# Reading an antibody interface with a DUF433 protein, edit by edit

The target was a bacterial DUF433 domain-containing protein: MTVLKSLDEKVYMRSLVTEIINGESYSYYPLGQYVVRAMGVCGDRPTFKYTRIEIAGVMERLAKGENVESIVLGFRGRVSREAIAEAIQVVTTHFLESLPILSAA

The starting binder was an antibody Fv, with heavy and light variable domains: VH: QVQLQESGPGLVKPSETLSLTCTVSGFSVTGPNLHWVRQAPGKGLEWLGVIDMKGDIFYNTPFTSRLTISVDTSKNQFSLKLSSVTAADTAVYYCARDNYRSDYHWGQGTLVTVSS VL: EIVLTQSPDFQSVTPKEKVTITCRASQSVIHSLHWYQQKPDQSPKLLIKHANELESGIPSRFSGSGSGTDFTLTINSLEAEDAATYYCQQDFDGLWTFGQGTKLEIK

Backbone model:
């Protein structure tokens, strides 16, 4: 197993990126290749890049037992299988890295 | 300034095709998501469909067989065709836009009456 | 399909009173719930986006709250110009649905 998720998290959190999409400005902080925090989008909560689809919404559907294929079809390809996998990894990595070191164990 | 304006015939005969055009200004039709919404007299708002900023088209399920949404980039217009209309299709038709930045704009609406 | 159900359908209200309108979604939309005001012969006007974000130019007497499936629009001191029909709208997956509407009238 490579240390890809630690490396990816550091890259994802570096700096604000601004792109011009169809003549309009799109500014975001990357959390991964597919997952971002875009300025002014959904209250700055994490979304899939170039969408207003919050990753929390997809996580909630997964938690209720909806399978990945159904979610991909339900968003009509606006959210890929790869994007969902990344969202899970981003959340998992952040959670694990935020845990305190156990001292008296 | 972002503006959208619907245009088309005010009267359409039953069984014919309803055709509407939304002329936009202040933005390119290829930039945002573009929606059609209608409202029958005294009734609520009903979403018809969207052409998204990637150019993919999605229709509300009841309209899948009758509705066509299209874009003419050279005229900066986006259009609706609804085939086989009945009196139930009498409504005010709105074009609207949004984008990934949650910028929502609506046209003024145009009444279409389906009557023989 | 995500169905939005508003309550009440109709309300007659005295000026200066607090008005509350609710919207319930059949599935969670997280925060992707928006509120519109529509006056006769006008297009819908966005009031609140993402459940609680007041749109620019909208009076502060309007506020929104809720997340998931249960949402509320509040008018804290009703003015005569607020007589209108109010709709909730969701766009969680990029496809829109609307509530059936709530008509407010001034007594």

Residues are numbered sequentially along each chain, without an antibody numbering scheme. Every structure and binding outcome here was computed, and nothing was measured.

The site combined strand residues E24 to Y26, a loop-rich stretch carrying R45 and R52, a helical surface around G57 and E60, and a patch formed by F75, R76 and R78. In the starting model, heavy-chain CDR-H3 reached the strand and R52. Light-chain CDR-L1 lay near R45 and the helix, while CDR-L3 extended from R52 to R78. Each trial made one edit to the best design so far and was judged against it.

## CDR-H3 and the neighboring loops

As a result of heavy-chain Y100->F, predicted affinity was neither gained nor lost. The tyrosine had rested against target I21, Y26 and T51, and the phenylalanine settled against Y26, Y50 and T51. The two side chains differ only by a hydroxyl, which apparently contributed little. The starting design stayed in place.

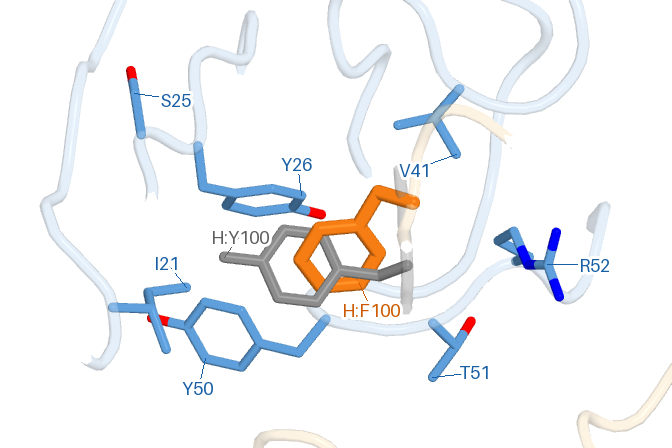
Heavy-chain Y100->F, with the old side chain in gray, the new one in orange, and target residues including I21, Y26, Y50 and T51 in blue. Here and below, any dashes link polar atoms that lie close in one sampled model; the text follows the consensus of the predictions, so the two can differ.

The next trial, heavy-chain R101->K, was expected to leave binding about the same. Arginine had formed a salt bridge with target E24 and a hydrogen bond to the backbone of target S25. Lysine kept the backbone bond and the positive charge but lost the bridge, suggesting that this particular pairing was dispensable. The edit was not kept.

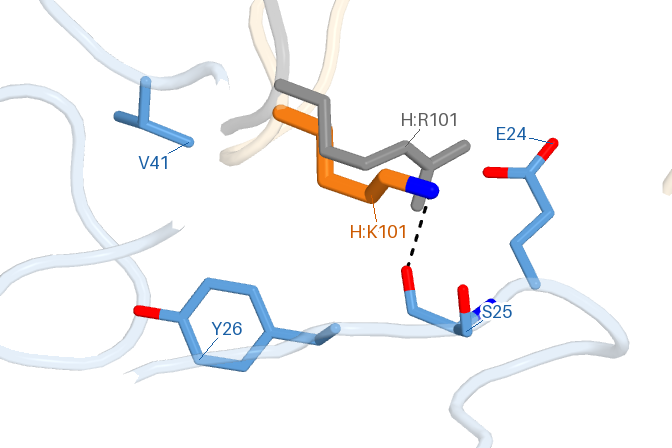
Heavy-chain R101->K beside target E24, S25 and Y26.

Computed affinity following heavy-chain F58->Y turned out essentially unchanged. Either ring at this CDR-H2 position lay against target R76, as flat aromatic side chains often do with arginine. The added hydroxyl found no hydrogen-bond partner on the target, and phenylalanine stayed.

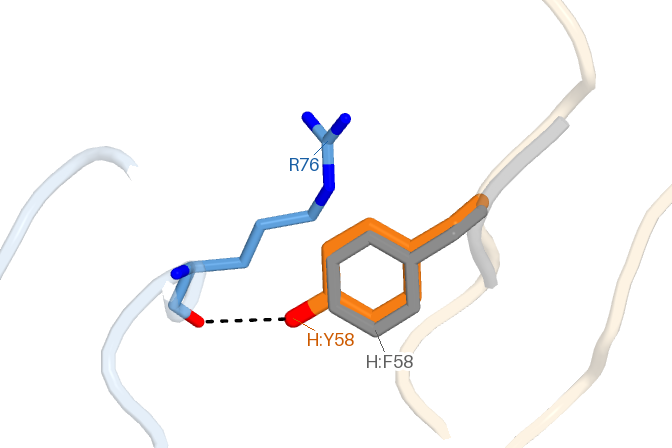
Heavy-chain F58->Y beside target R76.

In the computational screen, light-chain H50->W was predicted to leave binding much as it was. This CDR-L2 histidine had touched target C42, and the larger tryptophan reached target R52 as well. The extra contact brought no clear benefit, so histidine was retained.

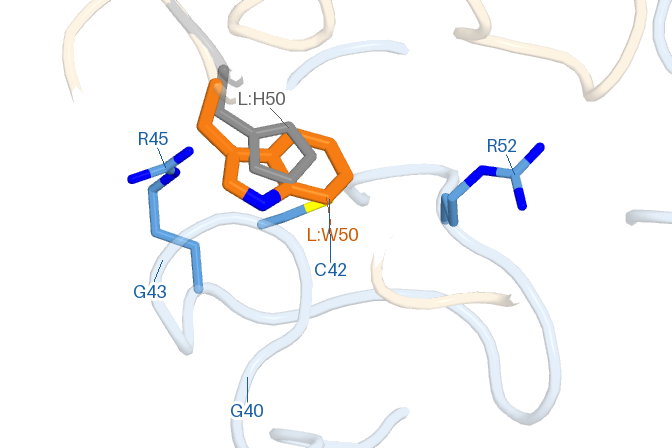
Light-chain H50->W near target C42, G43, R45 and R52.

Incorporating heavy-chain K54->E boosted predicted affinity. The CDR-H2 lysine had only grazed target G77, whereas glutamate lay against target R78 and formed a salt bridge with it. Heavy-chain R101 also gained contact with target G40. Replacing a positive charge near an arginine with a negative one probably turned repulsion into attraction. This became the best design so far.

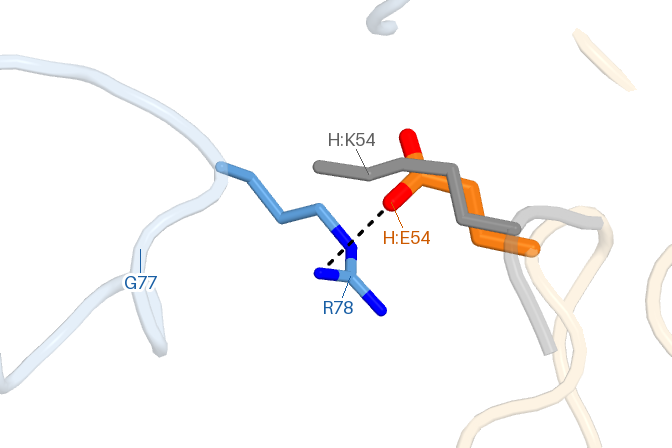
Heavy-chain K54->E beside target G77 and R78.

## Polar contacts around the site

With heavy-chain P32->Y, modelled affinity was lost. The CDR-H1 proline had made no consistent contact with the target. Tyrosine leaned on target E24 and hydrogen-bonded to it, but the bond between heavy-chain Y104 and target R52 disappeared. The bulky ring, or the loss of proline's rigidity, may have disturbed the neighboring CDR-H3 by more than the new contact repaid. Proline stayed.

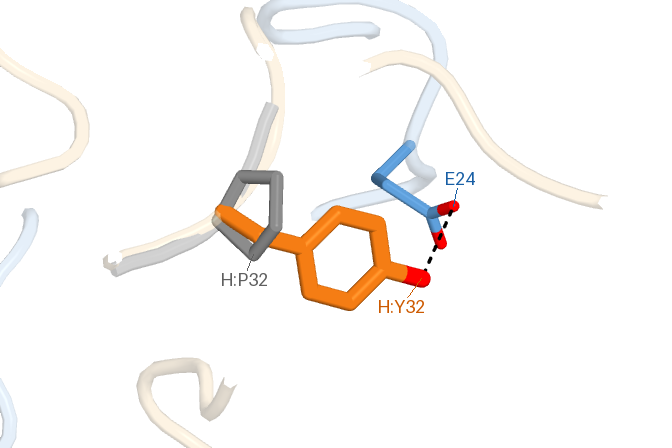
Heavy-chain P32->Y beside target E24.

Light-chain H31->D was expected to weaken binding severely. Histidine had sat against target R45 and hydrogen-bonded to both R45 and target E54. With aspartate, the complex could not be modelled reliably, leaving no new contacts to interpret. An acid might seem a natural partner for R45, but it would lack the ring's surface and could repel the target's E54. The edit was dropped.

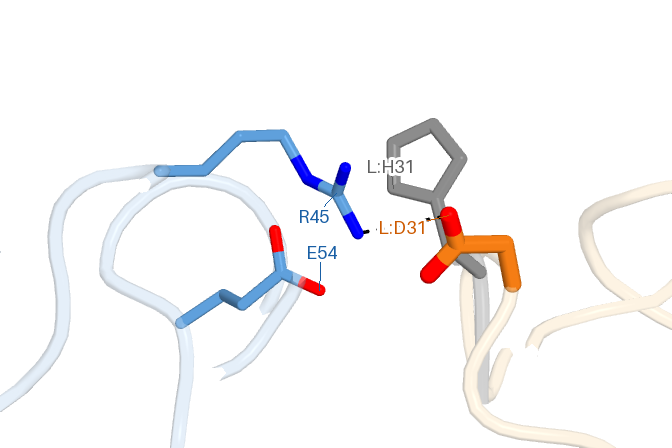
Light-chain H31->D with target R45 and E54.

Predicted affinity after heavy-chain T30->S came out about level. Threonine had made a backbone hydrogen bond to target N22, while serine only brushed that residue. Neither the bond nor threonine's methyl group seemed to matter much, and the best design so far did not change.

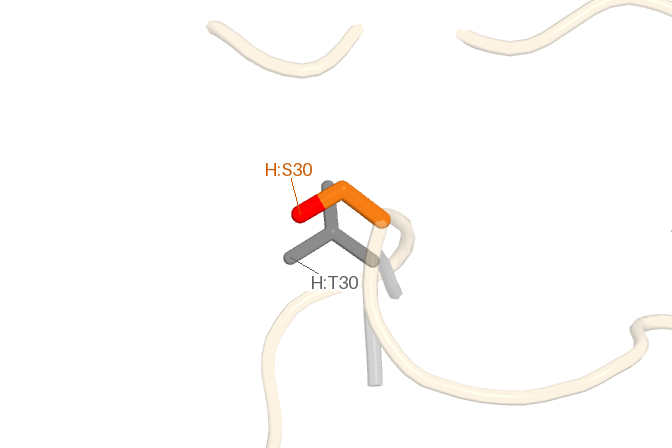
Heavy-chain T30->S, with no target residue near enough to be drawn.

The screen predicted that heavy-chain R101->E would weaken binding. Arginine's salt bridge to target E24, bond to the S25 backbone and contact with G40 gave way to glancing contacts with S25, M39, G40 and V41. Heavy-chain Y100 gained a hydrogen bond to the backbone of target Y50, evidently too little to compensate. Unlike the tolerated lysine, a charged glutamate cannot donate a side-chain hydrogen bond and would repel E24, which plausibly explains the difference. Arginine remained.

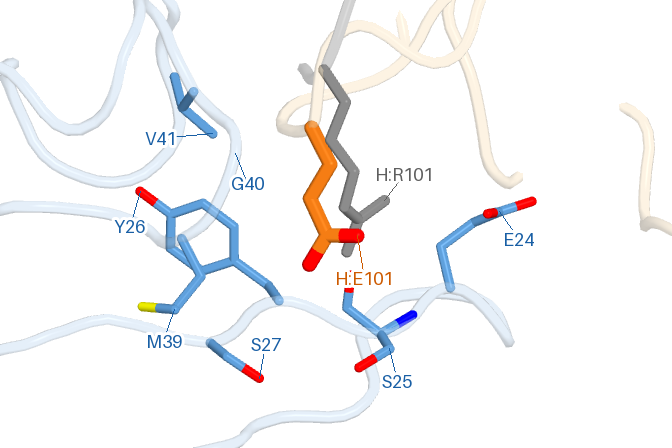
Heavy-chain R101->E among target E24, S25, M39, G40 and V41.

Introducing light-chain S28->N reduced computed affinity. Serine had hydrogen-bonded to target E60 on the helix, whereas asparagine made only marginal contact with E60 and K64. The lost bond was one visible difference, but this trial could not separate it from the cost of fitting a larger side chain into the loop. The edit was set aside.

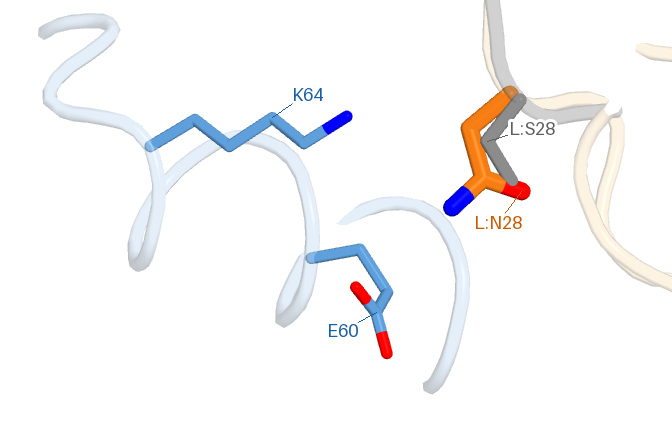
Light-chain S28->N near target E60 and K64.

As a result of heavy-chain D52->S, predicted affinity fell. In the best design so far, this CDR-H2 aspartate formed a salt bridge with target R78, and the neutral serine made no lasting target contact. Together with heavy-chain K54->E, this suggested that R78 favored negative charge on the facing loop. Aspartate was kept.

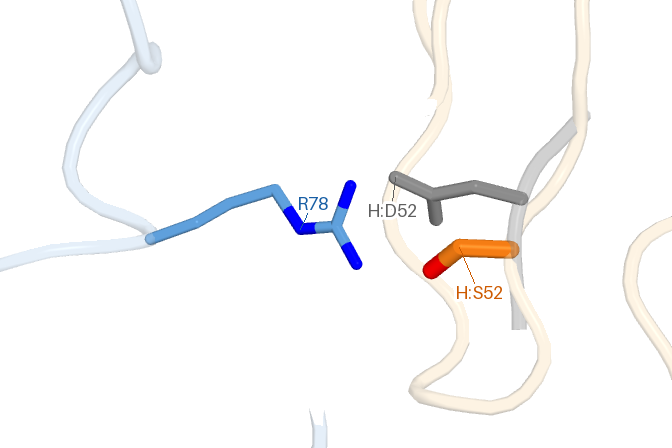
Heavy-chain D52->S beside target R78.

## Nonpolar contacts in CDR-H3 and CDR-L1

Heavy-chain Y100->L was expected to strengthen binding. At this stage the tyrosine touched target Y26 and Y50, and leucine held on to both while adding T51 and R52. Since phenylalanine had made little difference earlier, the gain probably came from shape more than from removing the hydroxyl: a branched side chain may nestle here better than a flat ring. The new best design so far carried heavy-chain E54 and L100.

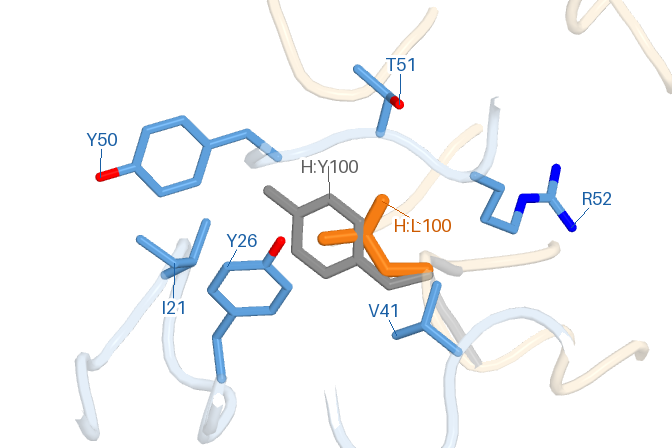
Heavy-chain Y100->L among target Y26, Y50, T51 and R52.

Modelled affinity following light-chain I30->K turned out far lower. Isoleucine had rested on the target helix at G57 and E60, and the lysine variant gave no trustworthy binding arrangement. Although target E54 and E60 offered negative charge nearby, a long, charged side chain may have been hard to accommodate so close to the helix. Without reliable contacts, that remained a conjecture. The edit was discarded.

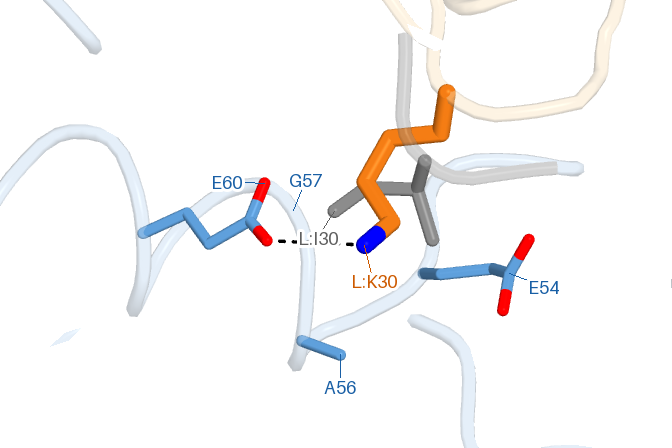
Light-chain I30->K with target E54, A56, G57 and E60.

In the screen, heavy-chain L100->E was predicted to weaken binding sharply. Glutamate still touched target T51 and R52 and even formed a salt bridge with R78, but it lost leucine's contacts with target Y26 and Y50. Its neighbors let go too: heavy-chain N99 and S102 lost hydrogen bonds to target R52, and heavy-chain R101 lost its bond to the S25 backbone. A charge in this largely nonpolar spot appeared to unsettle much of CDR-H3, and leucine stayed.

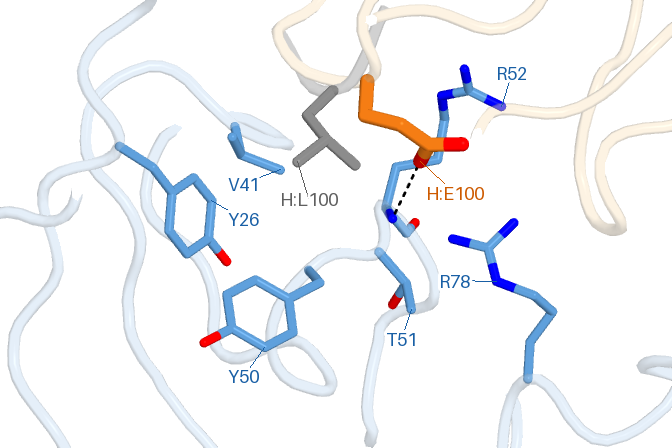
Heavy-chain L100->E among target Y26, Y50, T51, R52 and R78.

## The light-chain face

Incorporating light-chain S28->G did not appreciably alter predicted affinity. Glycine gave up the hydrogen bond to target E60 and only skimmed R61, while heavy-chain M53 gained a backbone hydrogen bond to target N22. Losing the E60 bond was therefore unlikely to be the whole reason asparagine had fared worse. A preference for a small residue fitted both results. Serine was retained.

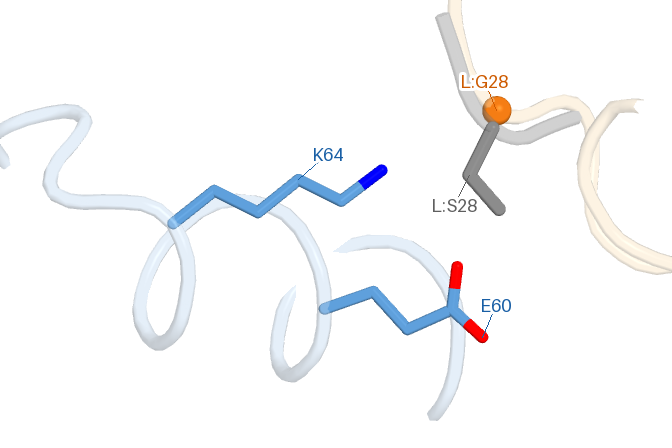
Light-chain S28->G near target E60 and K64.

With light-chain G94->D, computed affinity was neither gained nor lost. The CDR-L3 glycine had no regular partner on the target, and aspartate added a salt bridge to target R52. Light-chain D91 also engaged R52 more closely, and heavy-chain L100 reached target V41. In exchange, L100 left target Y26, and heavy-chain N99 and S102 lost their hydrogen bonds to R52. The gains and losses seemed to cancel around an already well-attended arginine, and glycine stayed.

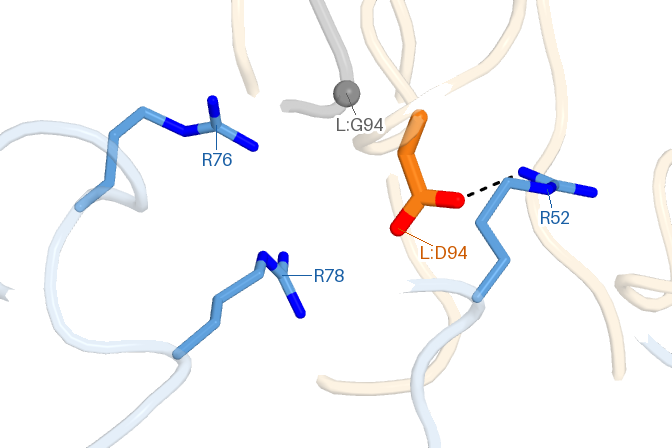
Light-chain G94->D with target R52, R76 and R78.

Light-chain I30->A was expected to strengthen binding. Where isoleucine had met target G57 and E60, alanine sat against target E54. Light-chain Q27 gained contact with target R61 and a hydrogen bond to E66, and heavy-chain M53 gained a backbone hydrogen bond to target N22. The smaller side chain may have let CDR-L1 settle more closely against the helix, which would also fit the poor result with lysine. The edit joined the best design so far.

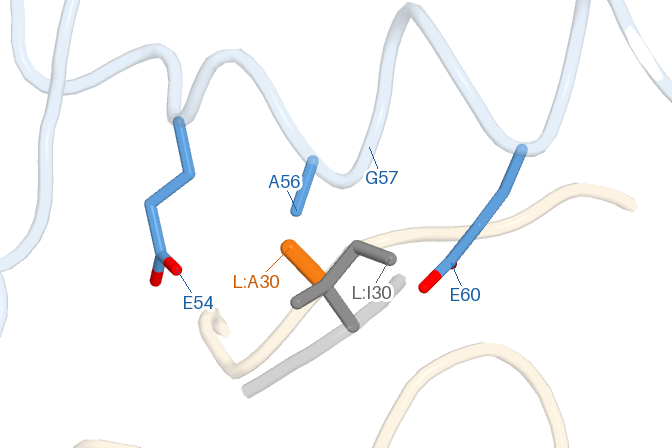
Light-chain I30->A with target E54, A56, G57 and E60.

Predicted affinity following light-chain H50->Y turned out about the same. By now the histidine made only faint contact with target C42, G43 and R45, and tyrosine rested more firmly on C42. As with tryptophan, a larger ring added contact without a clear advantage, and it was not carried forward.

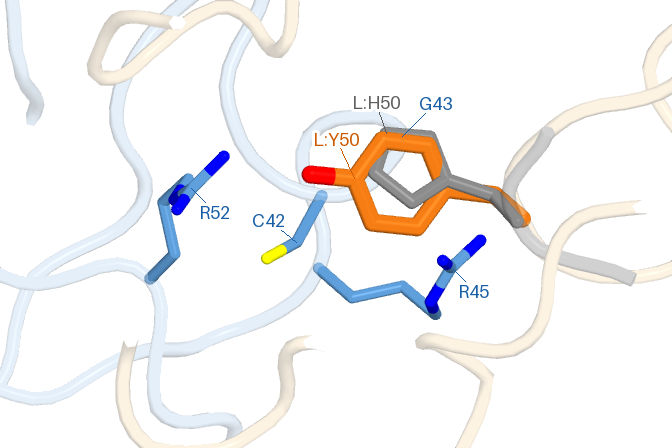
Light-chain H50->Y near target C42, G43, R45 and R52.

## The whole interface

The best design overall combined heavy-chain K54->E/Y100->L with light-chain I30->A. It was predicted to bind far better than the start, with a confidently modelled interface.

Its sequence was: VH: QVQLQESGPGLVKPSETLSLTCTVSGFSVTGPNLHWVRQAPGKGLEWLGVIDMEGDIFYNTPFTSRLTISVDTSKNQFSLKLSSVTAADTAVYYCARDNLRSDYHWGQGTLVTVSS VL: EIVLTQSPDFQSVTPKEKVTITCRASQSVAHSLHWYQQKPDQSPKLLIKHANELESGIPSRFSGSGSGTDFTLTINSLEAEDAATYYCQQDFDGLWTFGQGTKLEIK

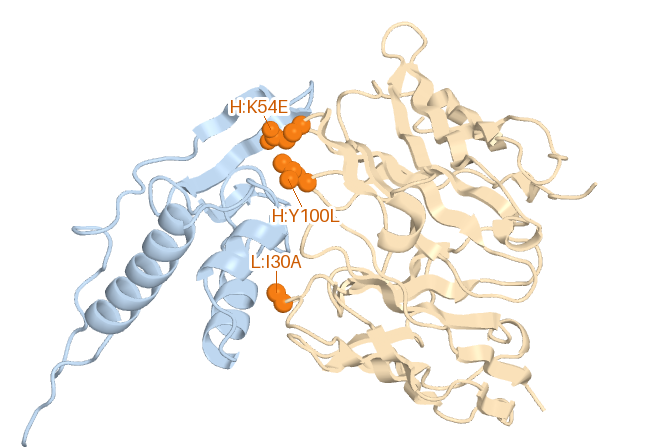
The final complex, with the target in pale blue, the binder in pale orange, and the side chains that differ from the start as orange spheres.

The predictions favored an acidic CDR-H2 facing target R78. In the final model, heavy-chain D52 and D56 formed the salt bridges, while heavy-chain E54 lay against the same arginine. In CDR-H3, they favored a nonpolar residue against target Y26 and Y50, with leucine the best of those tried at position 100, and arginine or lysine at position 101 beside target E24 and S25. On the light chain, they favored small residues along the helix, serine or glycine at 28 and alanine at 30, followed by H31 bridging target R45 and E54.

Other contacts looked central but were never edited. Target R52 formed salt bridges with heavy-chain D98 and light-chain D91, and hydrogen bonds with heavy-chain N99, S102 and Y104. Light-chain F92, D93 and L95 covered the patch around target F75 and R76. By comparison, the edits tried at heavy-chain 30 and 58 and light-chain 50 and 94 made little predicted difference.

The predictions argued against acids at heavy-chain 100 and 101 or light-chain 31, lysine at light-chain 30, asparagine at light-chain 28, tyrosine in place of heavy-chain P32, and removing the charge at heavy-chain D52. They favored a new salt bridge or hydrogen bond only when the surrounding contacts survived it.